Designing a small helical binder for a RelE toxin

The target is RelE, an addiction module toxin from the DPANN group of archaea. Its sequence, possibly one domain of the protein, is: MEYKIRFTPFFEKQLKKLKRKDKNLFDRLTKKLKEIRQNPEHYKPLRNVLKGNRRAHLDPFIIIFDVKEDLIAVHYVKNHDKSY

The site includes a target strand running from Lys4 to Phe7, the nearby Leu71, and helical surfaces bearing Pro9, Glu12, Lys16, Lys19, Thr30, Leu33 and Lys34.

We start from a 70-residue minibinder: MNLSLSEVQSLMDRMVAAGKSKEEIKRILRRLLSEEDKRAFVEDGLGDFLIDYLKSFGFGEDDLKEIFKQ

The two are predicted to dock like this:
């Protein structure tokens, strides 16, 4: 199945800021997004506060997205620190 | 008009939902995407995601050349 990947306006702002501040990490993040697009079902759905959403890890980030049919919506990234 | 990637993706969704033909969608996108928009997508590093989104709706390389050609 070929997936569509789209961004929320909030995530797009995060990407543009990242490109200006850390081009290397931006490039790594965009490569990870292409990897997610190829096999989003690899990432398990979350149960609790982020019910239905999935996460992918790219140090220092966790990428939060969901999958409905063939559409991947990327919502935001947050820092991958231990709290929570 | 200065369109962000997420705005173009939303516009695509609405045009497809409205039943617009591929040819009509190409003409609309060609008129709406200014030279500044096209340059900004490349400079932002987001052009590939726009291309991939359009391909997912069945637009081929020739269609994309029409949309992005001035």
């Amino acid at each position: 199945m070929e997936y569509k990947i789209r961004f929320t306006p909030f995530f797009e702002k995060q990407l543009k800021k990242l490109k200006r501040k850390d081009k290397n990490l931006f490039d790594r993040l965009t490569k990870k997004l292409k990897e997610i697009r190829q096999n989003p079902e690899h990432y398990k759905p979350l149960r609790n506060v982020l019910k239905g959403n999935r996460r992918a890890h790219l140090d220092p980030f966790i990428i939060i997205f969901d999958v409905k049919e063939d559409l991947i919506a990327v919502h935001y990234v947050k820092n991958h620190d231990k709290s929570y | 008009m200065n369109l962000s990637l997420s705005e173009v993706q939303s516009l695509m969704d609405r045009m497809v939902a409205a039943g617009k033909s591929k040819e009509e969608i190409k003409r609309i996108l060609r008129r709406l995407l200014s030279e500044e928009d096209k340059r900004a997508f490349v400079e932002d590093g987001l052009g590939d995601f726009l291309i991939d989104y359009l391909k997912s709706f069945g637009f081929g390389e020739d269609d994309l050349k029409e949309i992005f050609k001035q």

Its helix 1 meets the strand, Pro9 and Glu12. Helix 3 reaches Lys16 and Lys19, while helix 4 touches both strand and helices. Every structure and outcome here comes from a structure prediction model, so real binding may differ. Each design is made from, and compared with, the best so far, which we call the working design.

1. What happens with F41L in helix 3 and F57Y in helix 4? Predicted affinity rises, and both mutations enter the working design. Position 41 has no stable contact with the target either way, and Tyr57 rests against target Lys4 as Phe57 did. Elsewhere, binder Tyr53 reaches target Leu71, and binder Ser10 loses its hydrogen bond to target Arg6. Since the mutations arrive together, we cannot credit either one.

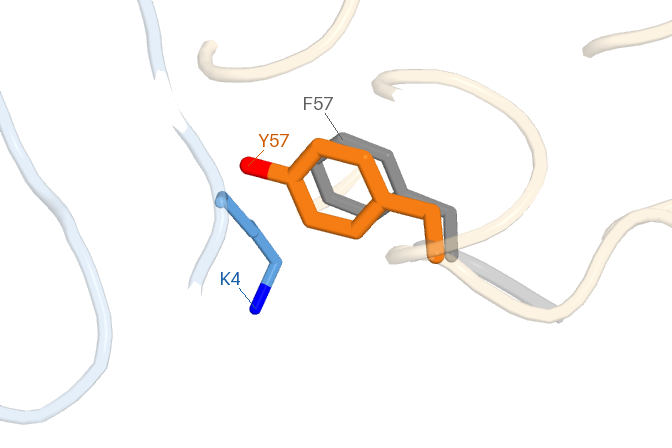
F57Y beside target Lys4, with the old side chain gray, the new one orange and the target blue. Each close-up shows one of several predicted models, with close polar atoms joined by dashes; a bond that most other predictions lack is treated as absent in the text.

2. Suppose a glycine in helix 4 gains a ring, through G47F: what follows? Predicted affinity rises, so we keep Phe47. Neither residue engages the target steadily, and the contacts offer no explanation. Glycine tends to loosen helices, so replacing it may steady this one.

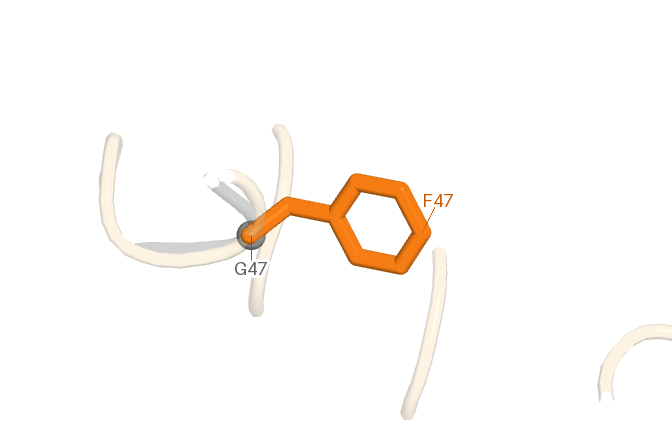
G47F, with no target residue near enough to draw.

3. How about Q9Y in helix 1 with D44N in helix 3? Predicted affinity falls sharply, and the pair is dropped. Gln9 hydrogen-bonds to the backbone of target Ile5 and Phe7, whereas Tyr9 only leans on Arg6 and Phe7. Binder Tyr53 also loses touch with target Ile5, while Asn44 still meets target Lys16. The missing hydrogen bonds are the likelier cause, though the mutations are not separated here.

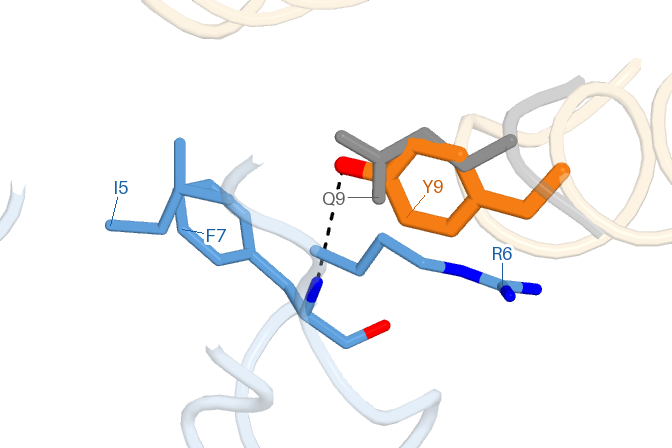
Q9Y beside target Ile5, Arg6 and Phe7.

4. Does it matter if R39K exchanges one positive residue for another in helix 3? Predicted affinity stays about level, and Arg39 remains. The charge is preserved, and neither side chain has a lasting contact with the target.

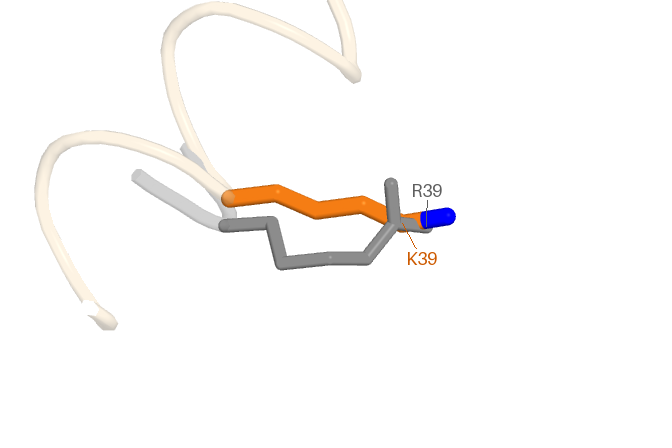
R39K, with no target residue in drawing range.

5. What does E61D, which shortens an acid in helix 5, do? It leaves predicted affinity essentially unchanged, so the working design keeps Glu61. Both acids lie outside the interface, where a small difference in length presumably matters little.

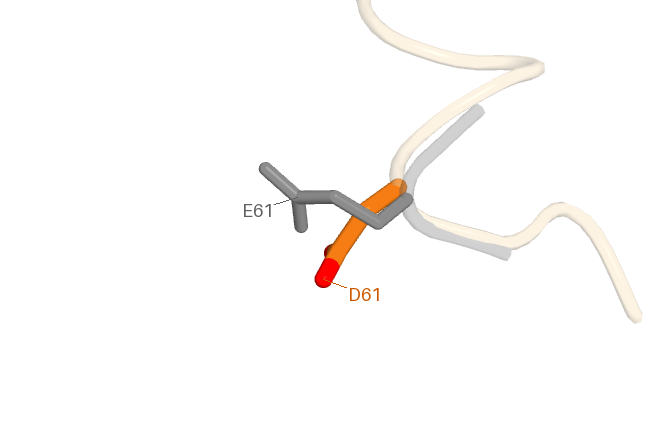
E61D, with no target residue close enough to show.

6. What should we expect from Q9L alone? There is a large fall in predicted affinity, and Gln9 stays. This design cannot be placed on the target reliably, so we have no new contacts to read. Glutamine's amide can both donate and accept hydrogen bonds, which suits the exposed backbone at target Ile5 and Phe7. Leucine and tyrosine both lack that amide, which plausibly explains both results at this position.

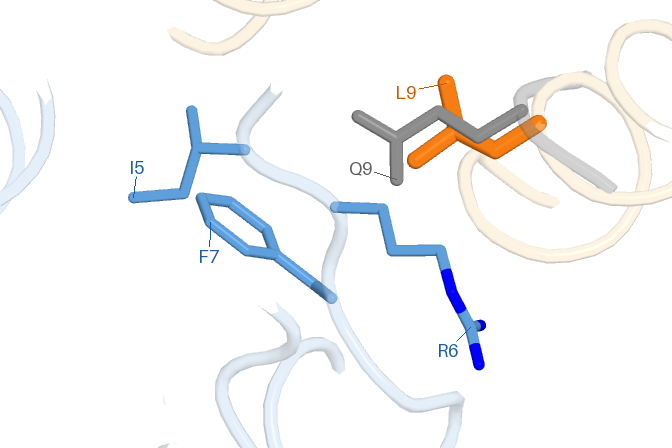
Q9L overlaid on the earlier design's pose, with target Ile5, Arg6 and Phe7.

7. What if S6E adds a negative charge to helix 1? Predicted affinity falls, and we retain Ser6. Glu6 forms a salt bridge with target Arg6 and touches Thr8, while keeping the contact with Pro9 and the backbone hydrogen bond with Glu12. Binder Ser10 also regains its bond to Arg6. But serine's additional hydrogen bond to Glu12 disappears, suggesting that a small hydroxyl suits this spot better than an acid placed near another acid.

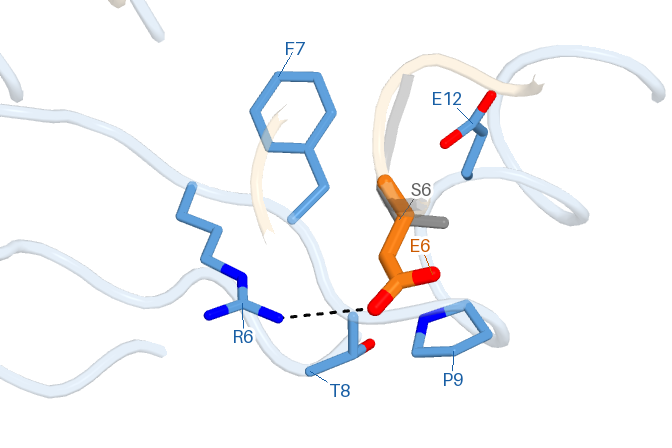
S6E among target Arg6, Phe7, Thr8, Pro9 and Glu12.

8. How does L5K in helix 1 combine with L46I, F49W and Y57F in helix 4? Predicted affinity falls steeply, and none is kept. In the working design, Leu5 and Phe49 both lie against target Phe7, Leu46 meets Glu12, and Tyr57 meets Lys4. The new design has no trustworthy arrangement on the target. A charge or a larger ring beside Phe7 could be disruptive, but we cannot assign blame.

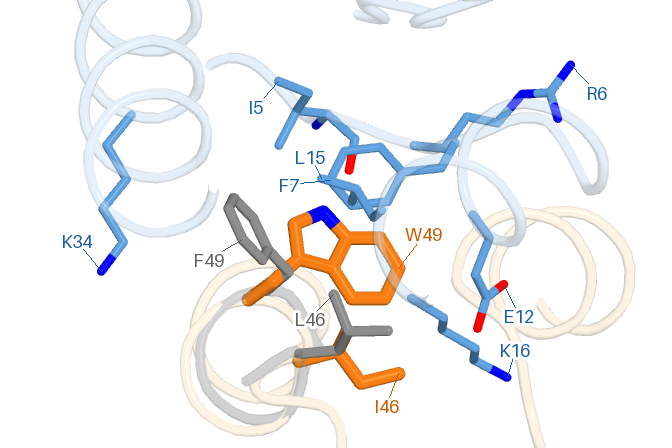
F49W and L46I superposed on the earlier pose, near target residues including Phe7, Glu12 and Lys34.

9. What comes of F49I, which trades one hydrophobic side chain for another? The fall in predicted affinity is large, so Phe49 remains. Its ring spans target Phe7, Thr30, Leu33 and Lys34, while isoleucine touches only Phe7. Being hydrophobic seems insufficient here: the side chain apparently has to reach from the target's strand across to its helix.

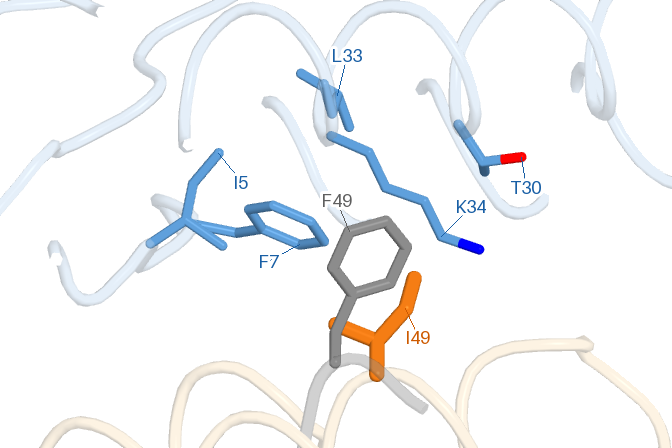
F49I with target Ile5, Phe7, Thr30, Leu33 and Lys34.

10. Where does S10D, in helix 1, take us? Predicted affinity rises, and Asp10 joins the working design. Ser10 has no steady partner at this stage, but aspartate forms a salt bridge with target Arg6, which binder Asp13 also engages. Compare S6E, which reaches the same arginine at the price of a hydrogen bond. Here the charge pair comes with no such loss, probably the reason it helps.

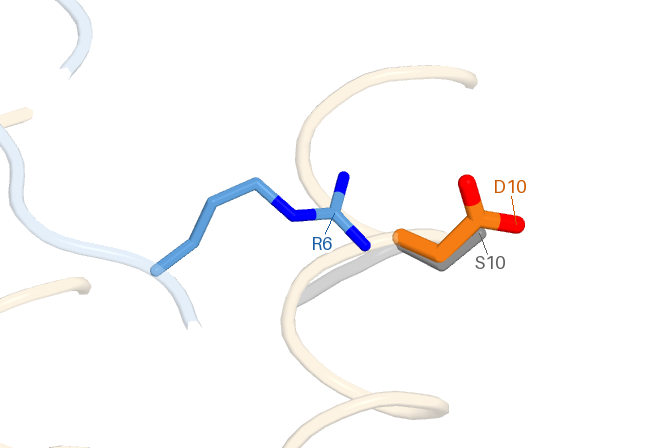
S10D beside target Arg6.

11. What about F59I, in a binder loop? Predicted affinity hardly moves, and the working design is left alone. Neither residue makes sustained contact with the target, and the loop appears to accept either hydrophobic shape.

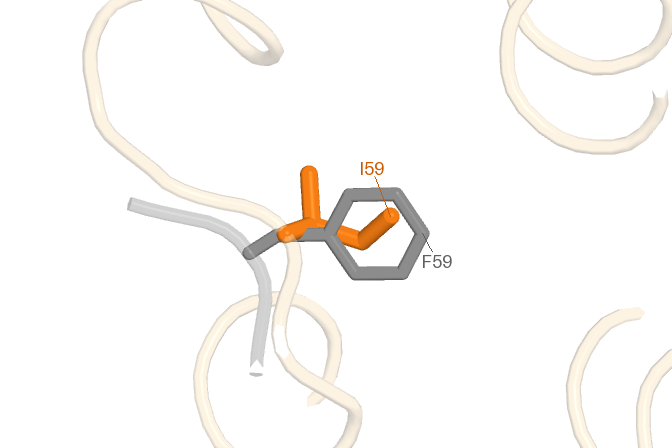
F59I, with no target residue near enough to appear.

12. What results from pairing F49V with Y53Q in helix 4? Predicted affinity falls a long way, and both are discarded. In the working design Phe49 covers target Phe7, Thr30 and Leu33, while Tyr53 lies over Lys4, Ile5, Arg6 and Leu71. Without these rings the binder's placement is uncertain. Lost packing surface is a reasonable explanation, consistent with F49I, though the share due to Y53Q is unknown.

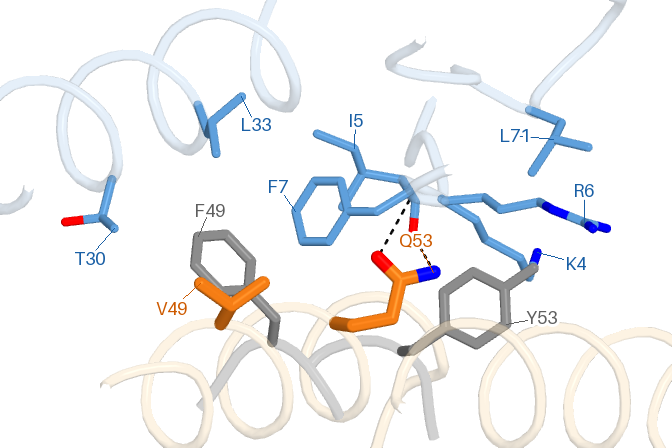
Y53Q and F49V with target Lys4 through Phe7, Thr30, Leu33 and Leu71.

13. How does the binder respond to E36V in helix 3? Its predicted affinity falls, so Glu36 stays. The contacts do not explain this, since neither residue holds on to the target. Valine forms helices less readily than glutamate and removes a negative charge from a binder facing a lysine-rich site; either might contribute.

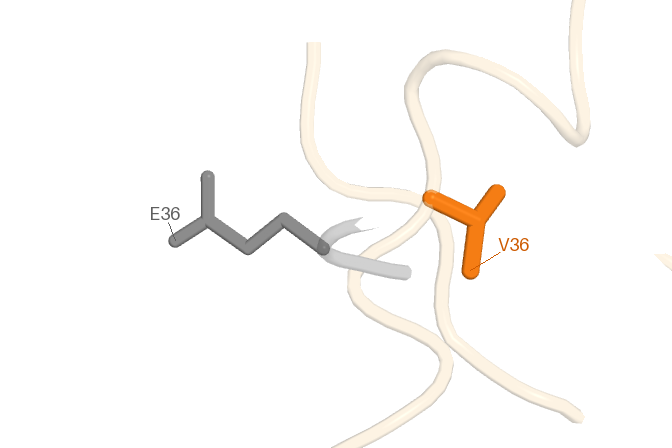
E36V with the old binder overlaid on the new pose and no target residue in range.

14. Now take D37S in helix 3, S56G in helix 4, and F59I and E61D again: which way does it go? Predicted affinity rises, and all four are carried forward. Ser56 rests on target Lys4, which Gly56 only grazes, and the other positions remain outside the interface, so the contacts leave the gain unexplained. F59I and E61D each did little alone, which points toward D37S, S56G or a joint effect.

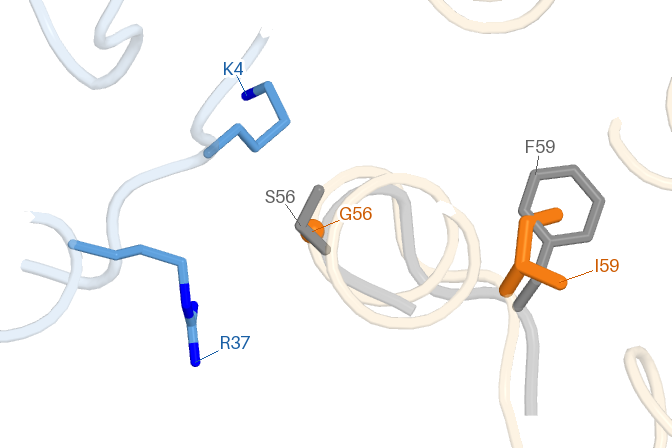
S56G and F59I with target Lys4 and Arg37.

15. What is the effect of L5F, an aromatic ring in helix 1? Predicted affinity falls sharply, and we keep Leu5. Phe5 preserves the packing against target Phe7 and the backbone hydrogen bond with Glu12. Binder Leu46 even gains contact with Phe7, and binder Asp52 with target Arg37. None of this accounts for the fall, although the larger ring may shift how the helices sit.

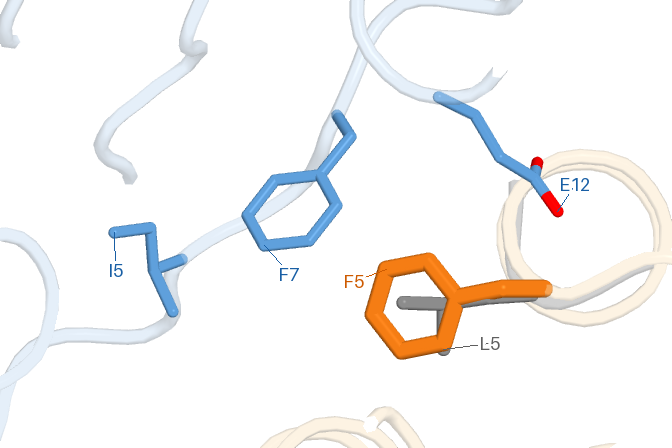
L5F beside target Ile5, Phe7 and Glu12.

16. What if we combine L5V with E43R and D44A in helix 3 and G45W in the following loop? A large fall in predicted affinity rules the set out. Val5 keeps leucine's contacts, and Trp45 settles against target Lys19, Lys23 and Phe26. Binder Ser4 gains a hydrogen bond to target Glu12, and binder Leu46 reaches target Phe7 and Leu15. However, Glu43's backbone hydrogen bond with target Lys19 is lost, as are the salt bridges from binder Asp44 and Asp48 to target Lys16 and Lys34. The added packing may be a poor exchange for those polar links.

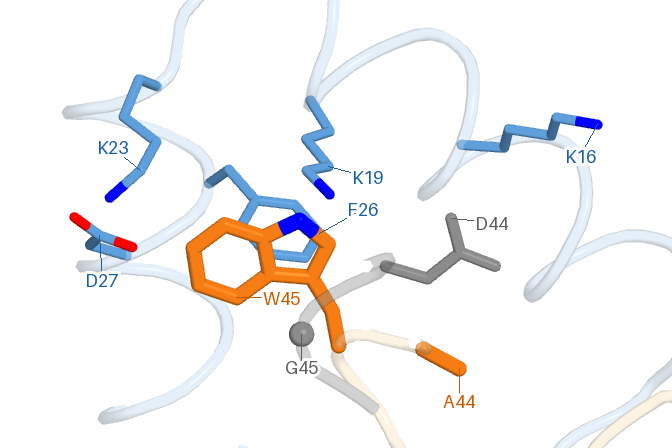
G45W and D44A with target Lys16, Lys19, Lys23, Phe26 and Asp27.

17. How do S6A and D10A in helix 1 fare with F49L and Y53A in helix 4? Together they make predicted affinity fall steeply, and none is adopted. Ala6 loses serine's side-chain hydrogen bond to target Glu12, and Ala10 loses the salt bridge to Arg6. Leu49 keeps most of the ring's partners but not target Lys34, which also parts from binder Asp48. Ala53 merely brushes target Ile5. New packing by binder Gln9 and Leu46 apparently cannot compensate, though no single loss can be blamed.

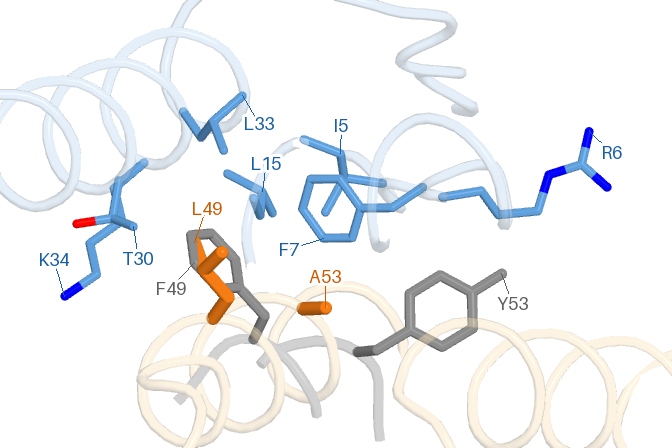
F49L and Y53A with target residues including Ile5, Phe7, Leu33 and Lys34.

18. What does L46H, in helix 4, bring? Predicted affinity falls, so Leu46 remains. Histidine still touches target Glu12 and adds Leu15, but binder Phe49 loses contact with target Lys34. The more polar ring may suit this spot less well, or may nudge Phe49 out of position.

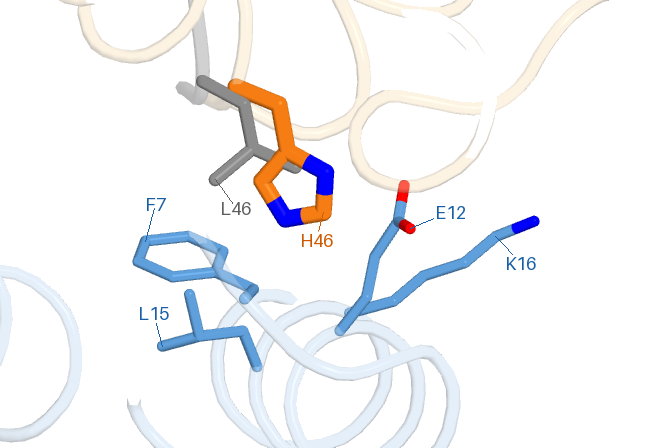
L46H among target Phe7, Glu12, Leu15 and Lys16.

The best overall is design 14, carrying S10D, D37S, F41L, G47F, S56G, F57Y, F59I and E61D. Its predicted affinity is far above that of the start, and its interface is modelled with confidence. Its sequence is: MNLSLSEVQDLMDRMVAAGKSKEEIKRILRRLLSEESKRALVEDGLFDFLIDYLKGYGIGDDDLKEIFKQ

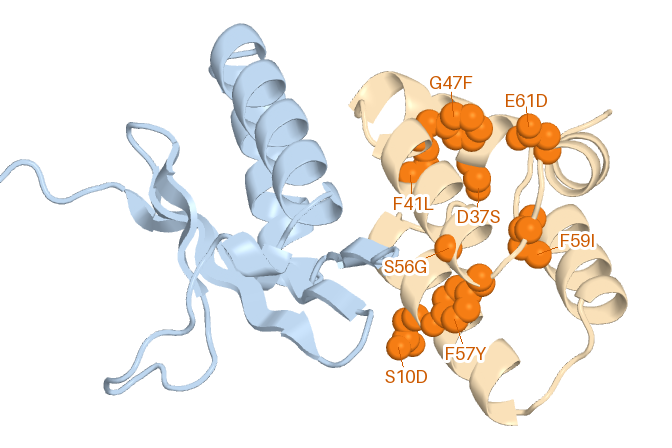
The final complex, with the target pale blue, the binder pale orange and side chains that differ from the start as orange spheres.

So what does this target want from a binder? In helix 1, the predictions favor leucine at position 5 against target Phe7, serine at 6 to bond with Glu12, glutamine at 9 to pair with the strand's backbone, and acids at 10 and 13 around Arg6. In helix 4 they favor leucine at 46 and, especially, phenylalanine at 49, bridging target Phe7 and the helix bearing Leu33.

The favored design also lays Tyr53 along the target's strand and Tyr57 on Lys4, while binder Glu43, Asp44 and Asp48 engage target Lys19, Lys16 and Lys34, though none of these positions is tested alone. Residues outside the interface count too, with Phe47 preferred to glycine and Glu36 to valine. The predictions argue against removing the amide at 9, shrinking the ring at 49, placing phenylalanine at 5, or giving up hydrogen bonds and salt bridges for extra packing.